Q: The target is the protein component of ribonuclease P from Actinomycetes.

Its sequence is: MLPRVNRMQRSADFRRAARGGSRESSATLVVDAVATDPGDPVRVGFIVSRAVGNAVVRNRVRRRLRHAVRPHLGQLGHSLVVRARPLAAAADFASLAQDLHRCLSRIDGLRA

The starting design, an 87-residue minibinder, is: MTEKEVAIDFLEKFGGTSSPKQRLELVREFKRKLLKASKNIQRAKQTIAYLVSIVKYAPSEAEMKRDLRDFLLSFGISPEYIDKVLQ

Predicted complex (target, then binder):
């Protein structure tokens, strides 16, 4: 579970990430990084569409991604939107976490 | 021990206590045993980080057990046995 202050909830924030953020892709994930307003904590949002699976599968993938992001929170300099690709449904946790790590390592200036 | 056997050992001990301190000690024991059993250290570290996150940061016992069930299924432990032990 992410702390409440680190949860992205506004549709406008998701759109801003998709439109103008830095994007990195992997087999299981797409990550968009976007600047956070000065003085605000970084926020992380998750997109898990019906292409990933049914509600049970989507909720499982979403929970796994929240756990995968958790260790990075204190090191993030930008807000993130993490989108699950369909292969995320079949991936084990370690594979999702490695894909996330690879995406984060490629985004310049992401780590604070 | 195989990675599956390490996970079964953790499950049985975890189900035998509700103490947060004892549960965190079991996570540390799991870490030591998984690192010895694993042929892929990087994957083992990610697996350990997942368990730590579940046990440390779940907002309730019910949510922790739900995520723990998902974690343990990945080792091939039967869902019926997990449910019996974690009730």
């Amino acid at each position: 579970m992410l702390p409440r202050v680190n949860r992205m909830q506004r549709s406008a924030d998701f759109r801003r990430a998709a439109r103008g953020g830095s994007r990195e892709s992997s087999a299981t994930l797409v990550v968009d990084a976007v600047a956070t307003d000065p003085g605000d904590p970084v926020r992380v949002g998750f997109i898990v569409s019906r292409a990933v699976g049914n509600a049970v599968v989507r909720n499982r993938v979403r929970r796994r991604l929240r756990h995968a992001v958790r260790p990075h929170l204190g090191q993030l300099g930008h807000s993130l939107v993490v989108r699950a690709r369909p292969l995320a449904a079949a991936a084990d946790f370690a594979s999702l976490a490695q894909d996330l790590h690879r995406c984060l390592s490629r985004i310049d200036g992401l780590r604070a | 021990m195989t990675e599956k056997e390490v996970a079964i050992d953790f499950l049985e001990k975890f189900g035998g206590t509700s103490s947060p301190k004892q549960r965190l000690e079991l996570v540390r024991e799991f870490k030591r045993k998984l690192l010895k059993a694993s042929k892929n250290i990087q994957r083992a570290k990610q697996t350990i980080a997942y368990l730590v996150s579940i046990v440390k940061y779940a907002p309730s016992e019910a949510e922790m057990k739900r995520d723990l069930r998902d974690f343990l299924l990945s080792f091939g432990i039967s869902p019926e046995y997990i449910d019996k032990v974690l009730q």

What is the site like?

A: It is mostly helical. The target presents a basic stretch with Arg60, Arg63, Arg64 and Arg70 around His67, and a neighbouring patch that includes Pro71, Phe93, Ala94 and Ala97. All structures and outcomes here come from computation, not experiment.

Q: What impact does A49Q, in the binder's third helix, have on binding strength?

A: Predicted binding strength increases greatly. The starting design has no reliable pose, whereas Gln49 hydrogen-bonds to the backbone of target His67 and rests against Pro71 and Phe93. Glutamine probably supplies reach and a polar tip that alanine lacks. This design becomes the current lead.

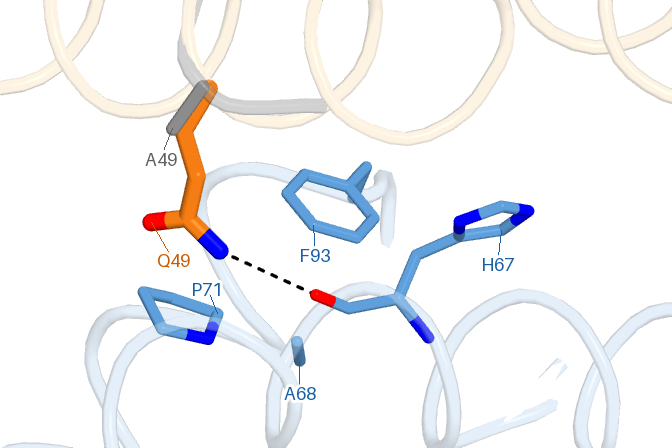
A49Q, with the old side chain gray, the new one orange, and target His67, Ala68, Pro71 and Phe93 blue. These views use one predicted model apiece and draw its polar contacts as dashes; the text follows the consensus of the predictions, so the two can differ.

Q: Does the Q49H variant bind more tightly than the current lead?

A: No; predicted binding is far weaker, with no convincing pose. Histidine can form hydrogen bonds too, but its rigid ring may not reach the target backbone as glutamine does.

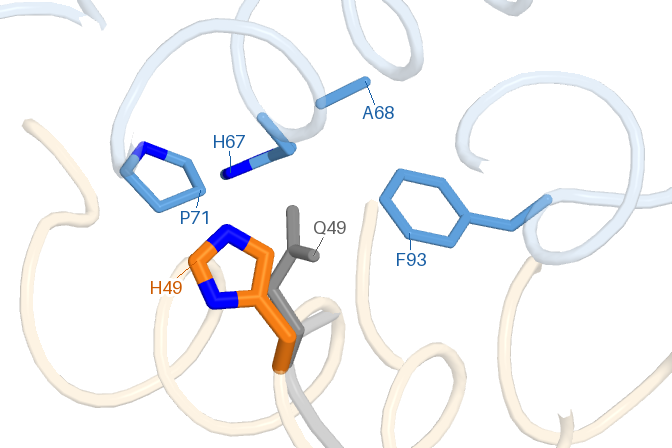
Q49H laid onto the earlier pose, near target His67, Ala68, Pro71 and Phe93.

Q: If D67K, in the fourth helix, were the only difference, would binding remain the same?

A: No, it is expected to fall sharply. Binder Asp67 forms a salt bridge with target Arg63 and a hydrogen bond to target His67. Lysine reverses the charge, probably repelling the arginine, and the binder's placement becomes uncertain.

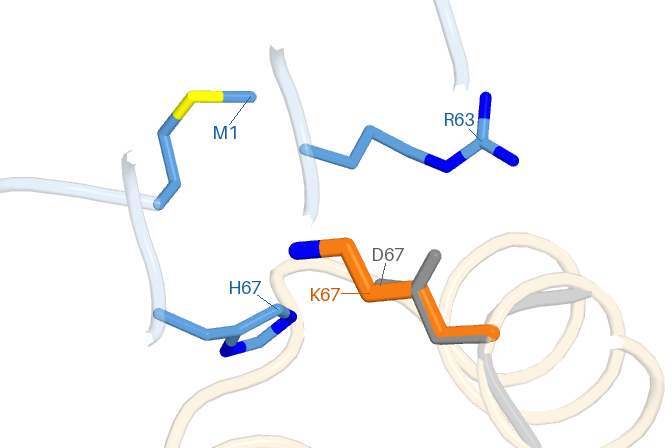
D67K laid onto the earlier pose, near target Met1, Arg63 and His67.

Q: Tell me whether I54Q, in the third helix, affects binding.

A: It seems to: modelled binding weakens greatly. Ile54 lies against target His67, and glutamine yields no dependable pose. A polar amide may be a poor substitute for that hydrophobic surface.

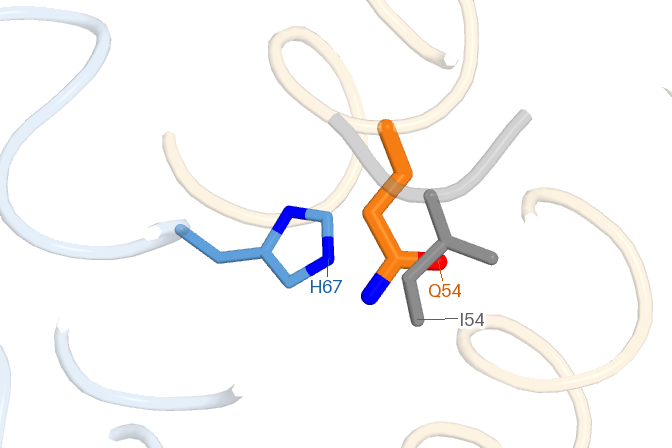
I54Q beside target His67.

Q: True or false: compared with the current lead, Q49F changes binding very little.

A: False; predicted binding deteriorates. Phenylalanine cannot make glutamine's hydrogen bond to the target backbone and finds no lasting contact of its own. Pro59, in a binder loop, also loses touch with target Met1.

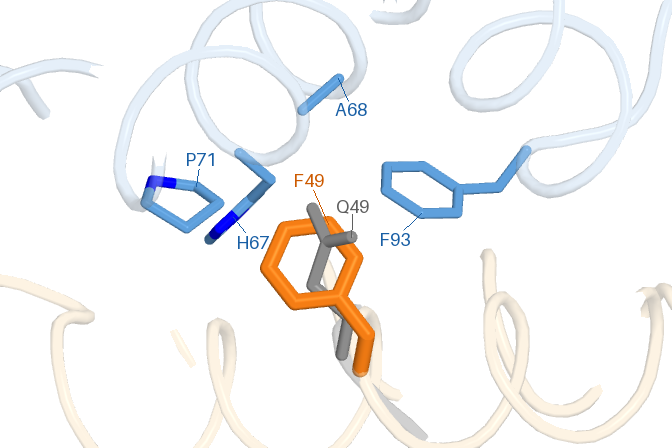
Q49F near target His67, Ala68, Pro71 and Phe93.

Q: What does S53F, in the third helix, do to binding strength?

A: Computed binding strength drops steeply. Ser53 both touches and hydrogen-bonds to target His67. Phenylalanine removes the hydroxyl and adds bulk, either of which might explain why no clear pose emerges.

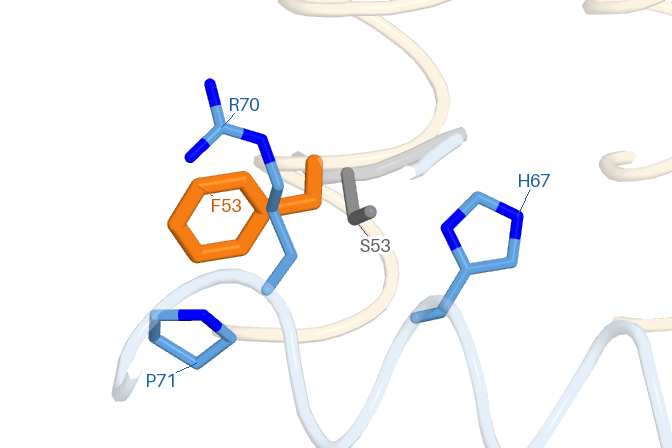
S53F near target His67, Arg70 and Pro71.

Q: Does I54L give tighter binding than the current lead?

A: No; binding is predicted to be much weaker, and the pose is unreliable. Leucine is hydrophobic too but branches differently, which suggests that the fit against target His67 depends on isoleucine's shape.

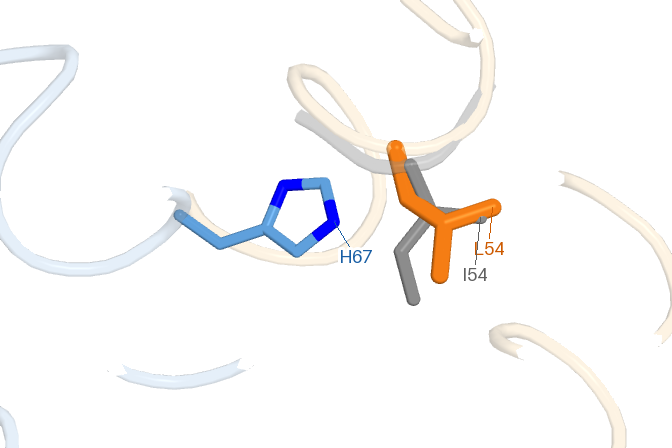
I54L laid onto the earlier pose, beside target His67.

Q: With only D70E changed, in the fourth helix, would binding stay the same?

A: No, it is expected to decrease greatly. Asp70 leans on target Arg60 and forms a salt bridge with Arg64. Glutamate keeps the Arg60 contact but pairs with Arg63 instead, while binder Gln49 loses its hydrogen bond. The longer side chain may put the same charge in a less useful place.

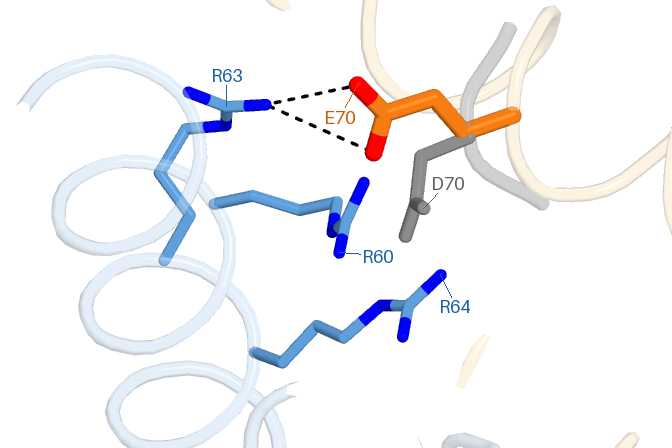
D70E among target Arg60, Arg63 and Arg64.

Q: Does R66E, in the same helix, affect binding?

A: It seems to: predicted binding improves greatly. Arg66 presses a positive charge against target Arg63. Glu66 still touches that residue, but now forms a salt bridge with it and a hydrogen bond to target Asn59. Binder Glu63 also gains a salt bridge and a backbone hydrogen bond to target Arg63, although binder Gln49 loses its bond to the target backbone. Turning repulsion into attraction is the likely benefit. The current lead is now A49Q+R66E.

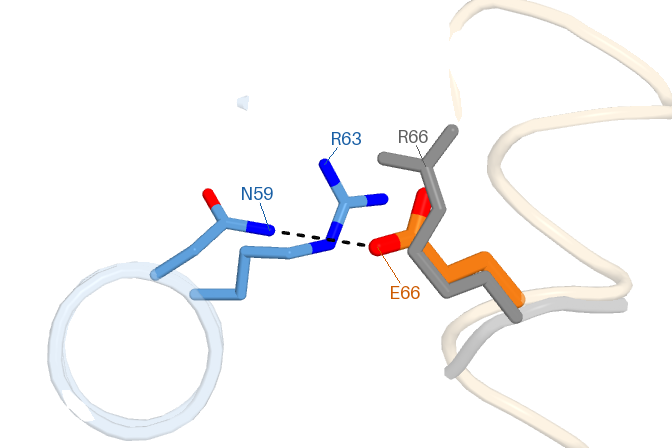
R66E near target Asn59 and Arg63.

Q: True or false: E63A, also in the fourth helix, makes little difference.

A: False; modelled binding deteriorates badly. Alanine keeps the backbone hydrogen bond to target Arg63 but gives up the salt bridge, and binder Glu66 loses its bond to target Asn59. The acidic side chain appears useful beside this basic stretch.

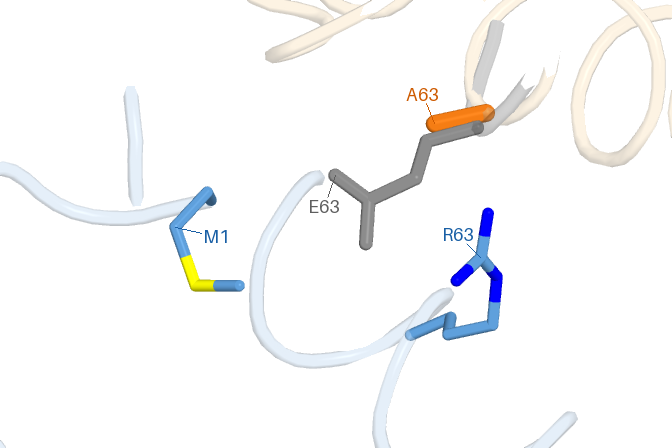
E63A near target Met1 and Arg63.

Q: How does Y50E, in the third helix, change binding strength?

A: Predicted strength decreases sharply. Tyr50 sits against target His67 and Phe93, and glutamate leaves the binder without a trustworthy pose. A carboxylate probably cannot replace an aromatic face against those rings.

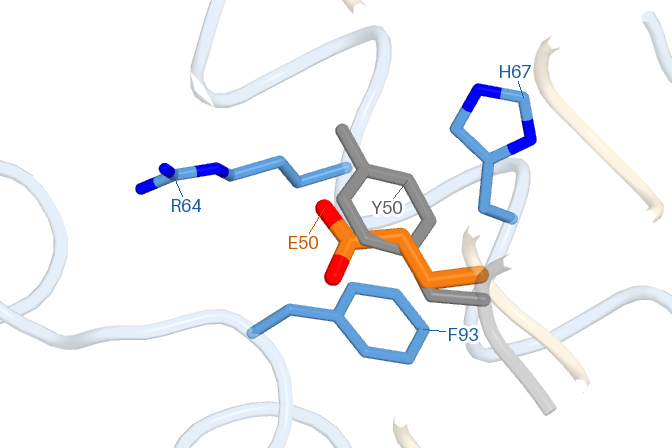
Y50E near target Arg64, His67 and Phe93.

Q: Does R43P, earlier in that helix, tighten binding?

A: No; computed binding is weaker. Arg43 forms a salt bridge with target Asp92, whereas proline only grazes target Ala94. Farther away, binder Glu63 loses both links to target Arg63, and binder Glu66 its bond to target Asn59. Besides removing the charge, proline may disturb the helix.

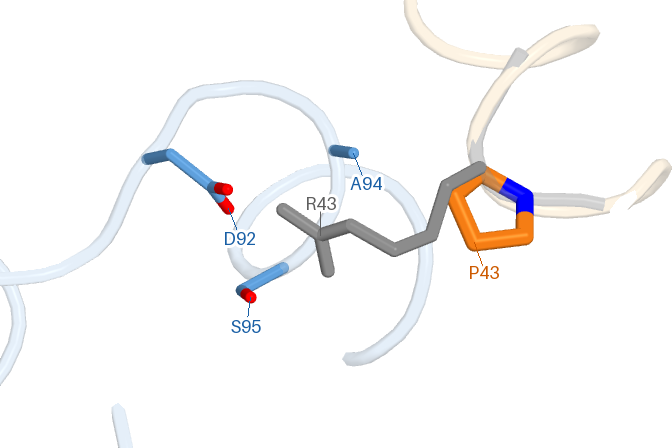
R43P near target Asp92, Ala94 and Ser95.

Q: Would binding stay the same with R43Y instead?

A: No, it is predicted to fall far below that of the current lead, with no credible pose. Tyrosine cannot form the salt bridge with target Asp92 either, so both mutations point to a role for the positive charge.

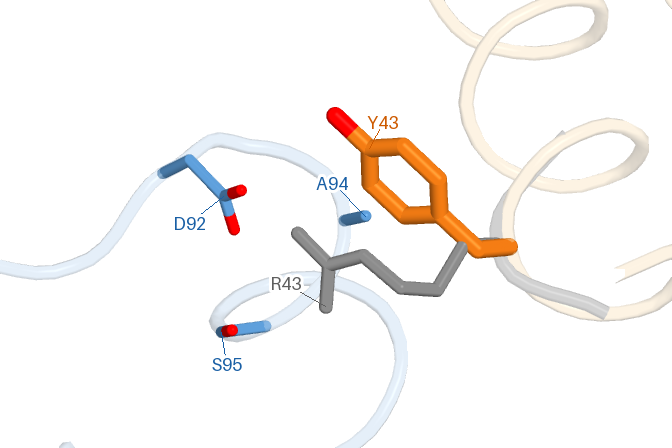
R43Y laid onto the earlier pose, near target Asp92, Ala94 and Ser95.

Q: Tell me whether D67Q affects binding.

A: It seems to: predicted binding weakens severely, and the pose becomes doubtful. Glutamine can hydrogen-bond but cannot replace aspartate's salt bridge with target Arg63. Together with D67K, this suggests that the negative charge itself matters.

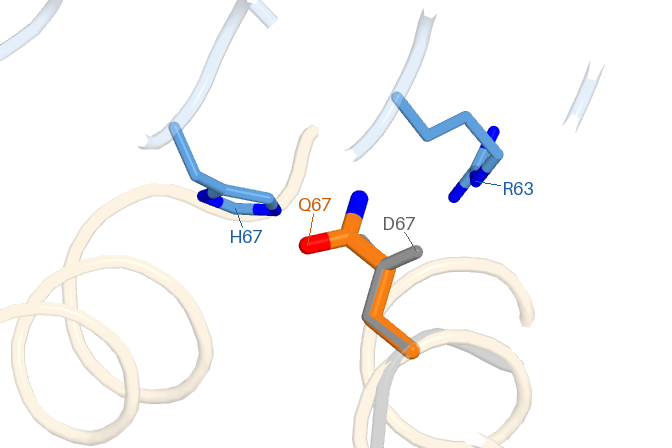
D67Q laid onto the earlier pose, near target Arg63 and His67.

Q: True or false: Q46F, in the third helix, changes binding very little.

A: False; modelled binding improves. Gln46 touches target Ala94 and Ala97 and hydrogen-bonds to Gln98. Phenylalanine forfeits that bond but lies against all three, and its ring plausibly suits the nonpolar alanines. Binder Gln49 meanwhile leaves target Phe93 and gains a hydrogen bond to the backbone of target Ala68. The current lead becomes Q46F+A49Q+R66E.

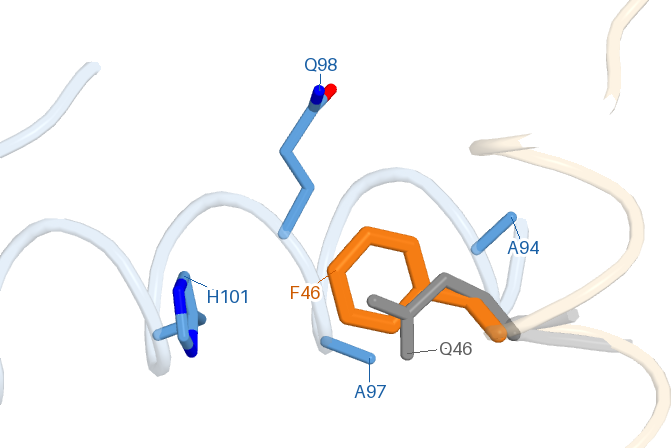
Q46F near target Ala94, Ala97, Gln98 and His101.

Q: What is the impact of S53Y?

A: Predicted binding strength decreases greatly. Tyrosine touches target His67 and Arg70 but lacks serine's hydrogen bond to His67. Binder Gln49 loses its bond to target Ala68, and binder Ile54 and Tyr57 part from target His67 and Arg70, respectively. A large ring here may wedge the surfaces apart.

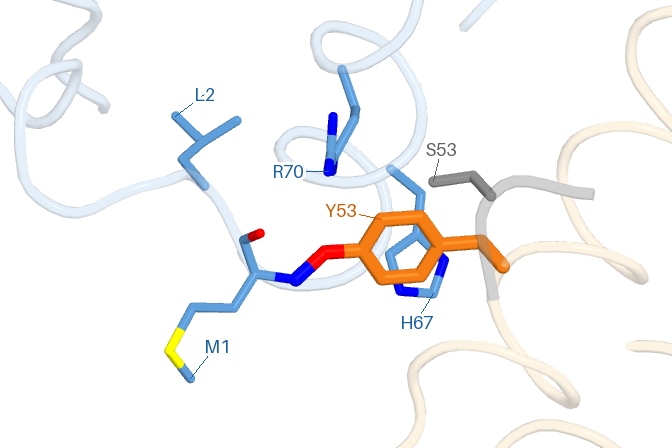
S53Y near target Met1, Leu2, His67 and Arg70.

Q: Does the Y50R variant bind more tightly than the current lead?

A: No; computed binding is far weaker, with no well-defined pose. Both charges fare poorly here, supporting the idea that target His67 and Phe93 prefer an aromatic partner.

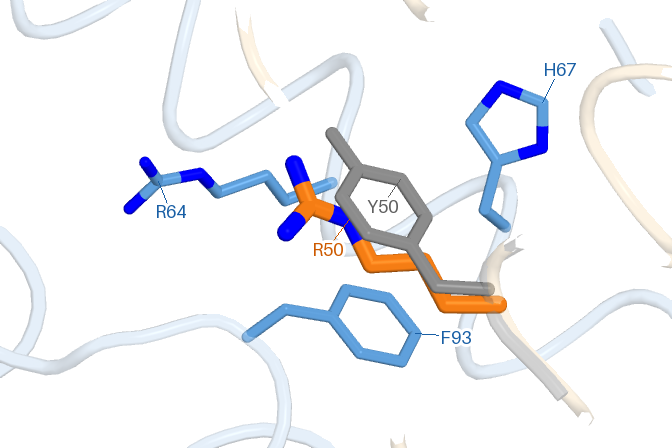
Y50R laid onto the earlier pose, near target Arg64, His67 and Phe93.

Q: If T47W, in the third helix, were the only difference, would binding remain the same?

A: Yes, it is expected to stay about the same. Thr47 just brushes target Ala94, while tryptophan spreads over Asp92, Phe93 and Ala94. The contacts do not explain why this brings no gain. The mutation is not carried forward.

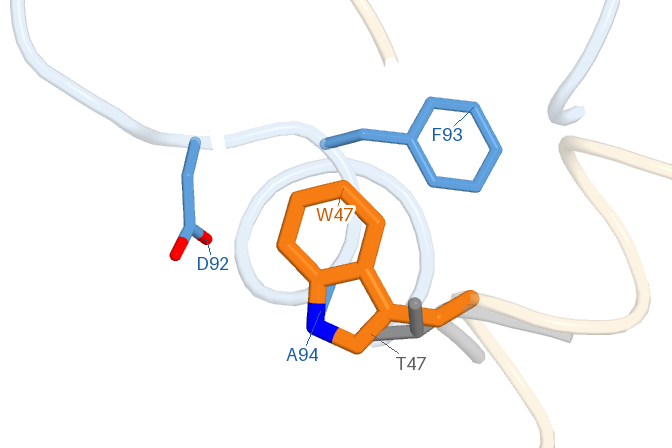
T47W near target Asp92, Phe93 and Ala94.

Q: Does Y50F affect binding?

A: It doesn't appear to: predicted binding is essentially unchanged. Phenylalanine meets target His67 and Phe93 as tyrosine does, so the hydroxyl seems dispensable. The current lead keeps Tyr50.

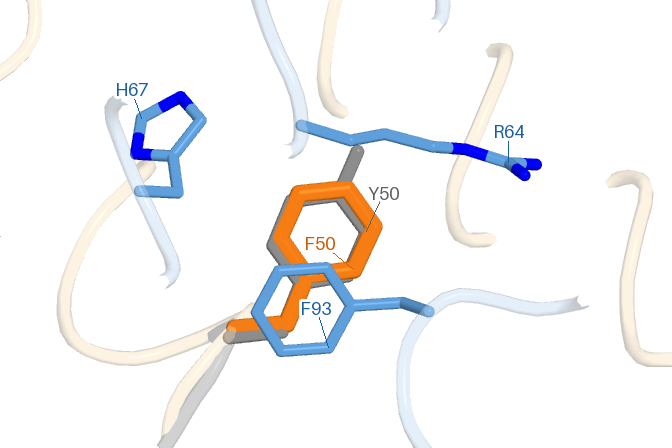
Y50F near target Arg64, His67 and Phe93.

Q: Which design comes out best overall?

A: Q46F+A49Q+R66E, which has a confidently modelled interface and is predicted to bind far better than the start.

Its sequence is: MTEKEVAIDFLEKFGGTSSPKQRLELVREFKRKLLKASKNIQRAKFTIQYLVSIVKYAPSEAEMKEDLRDFLLSFGISPEYIDKVLQ

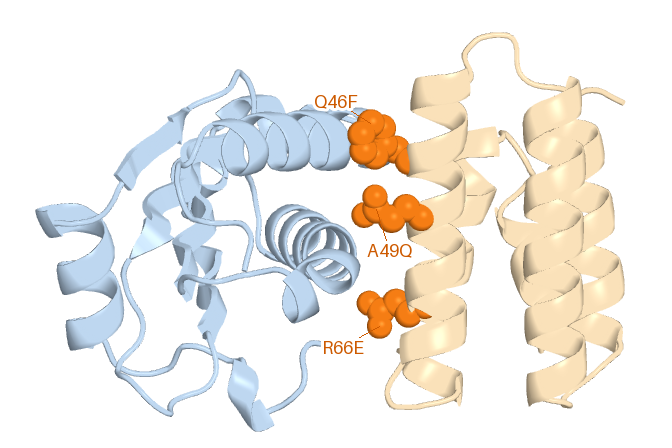
The final complex, with the target pale blue, the binder pale orange and the side chains changed by Q46F+A49Q+R66E as orange spheres.

Q: What does this target want from a binder?

A: The predictions favor an acidic fourth helix facing the target's arginines. Binder Glu66 and Asp67 pair with target Arg63, and the short Asp70 with target Arg64. Glutamate is also preferred to alanine at binder position 63, although only its backbone hydrogen bond appears in the final model.

Along the binder's third helix, they favor a positive Arg43 for target Asp92, a nonpolar Phe46 over the target's alanines, and Gln49 to reach the target backbone. Around target His67, they favor an aromatic ring at binder position 50, the small, polar Ser53 and the particular shape of Ile54. Binder Tyr57 and Pro59 add contacts with target Arg70 and Met1, though no mutation tests them.

The predictions argue against positive charges facing target Arg63, charged replacements for binder Tyr50, rings at binder positions 49 and 53, and giving up the salt bridges of binder Arg43 or Asp67. Even conservative mutations such as I54L and D70E carry a large predicted cost, so shape and length appear to matter alongside chemistry.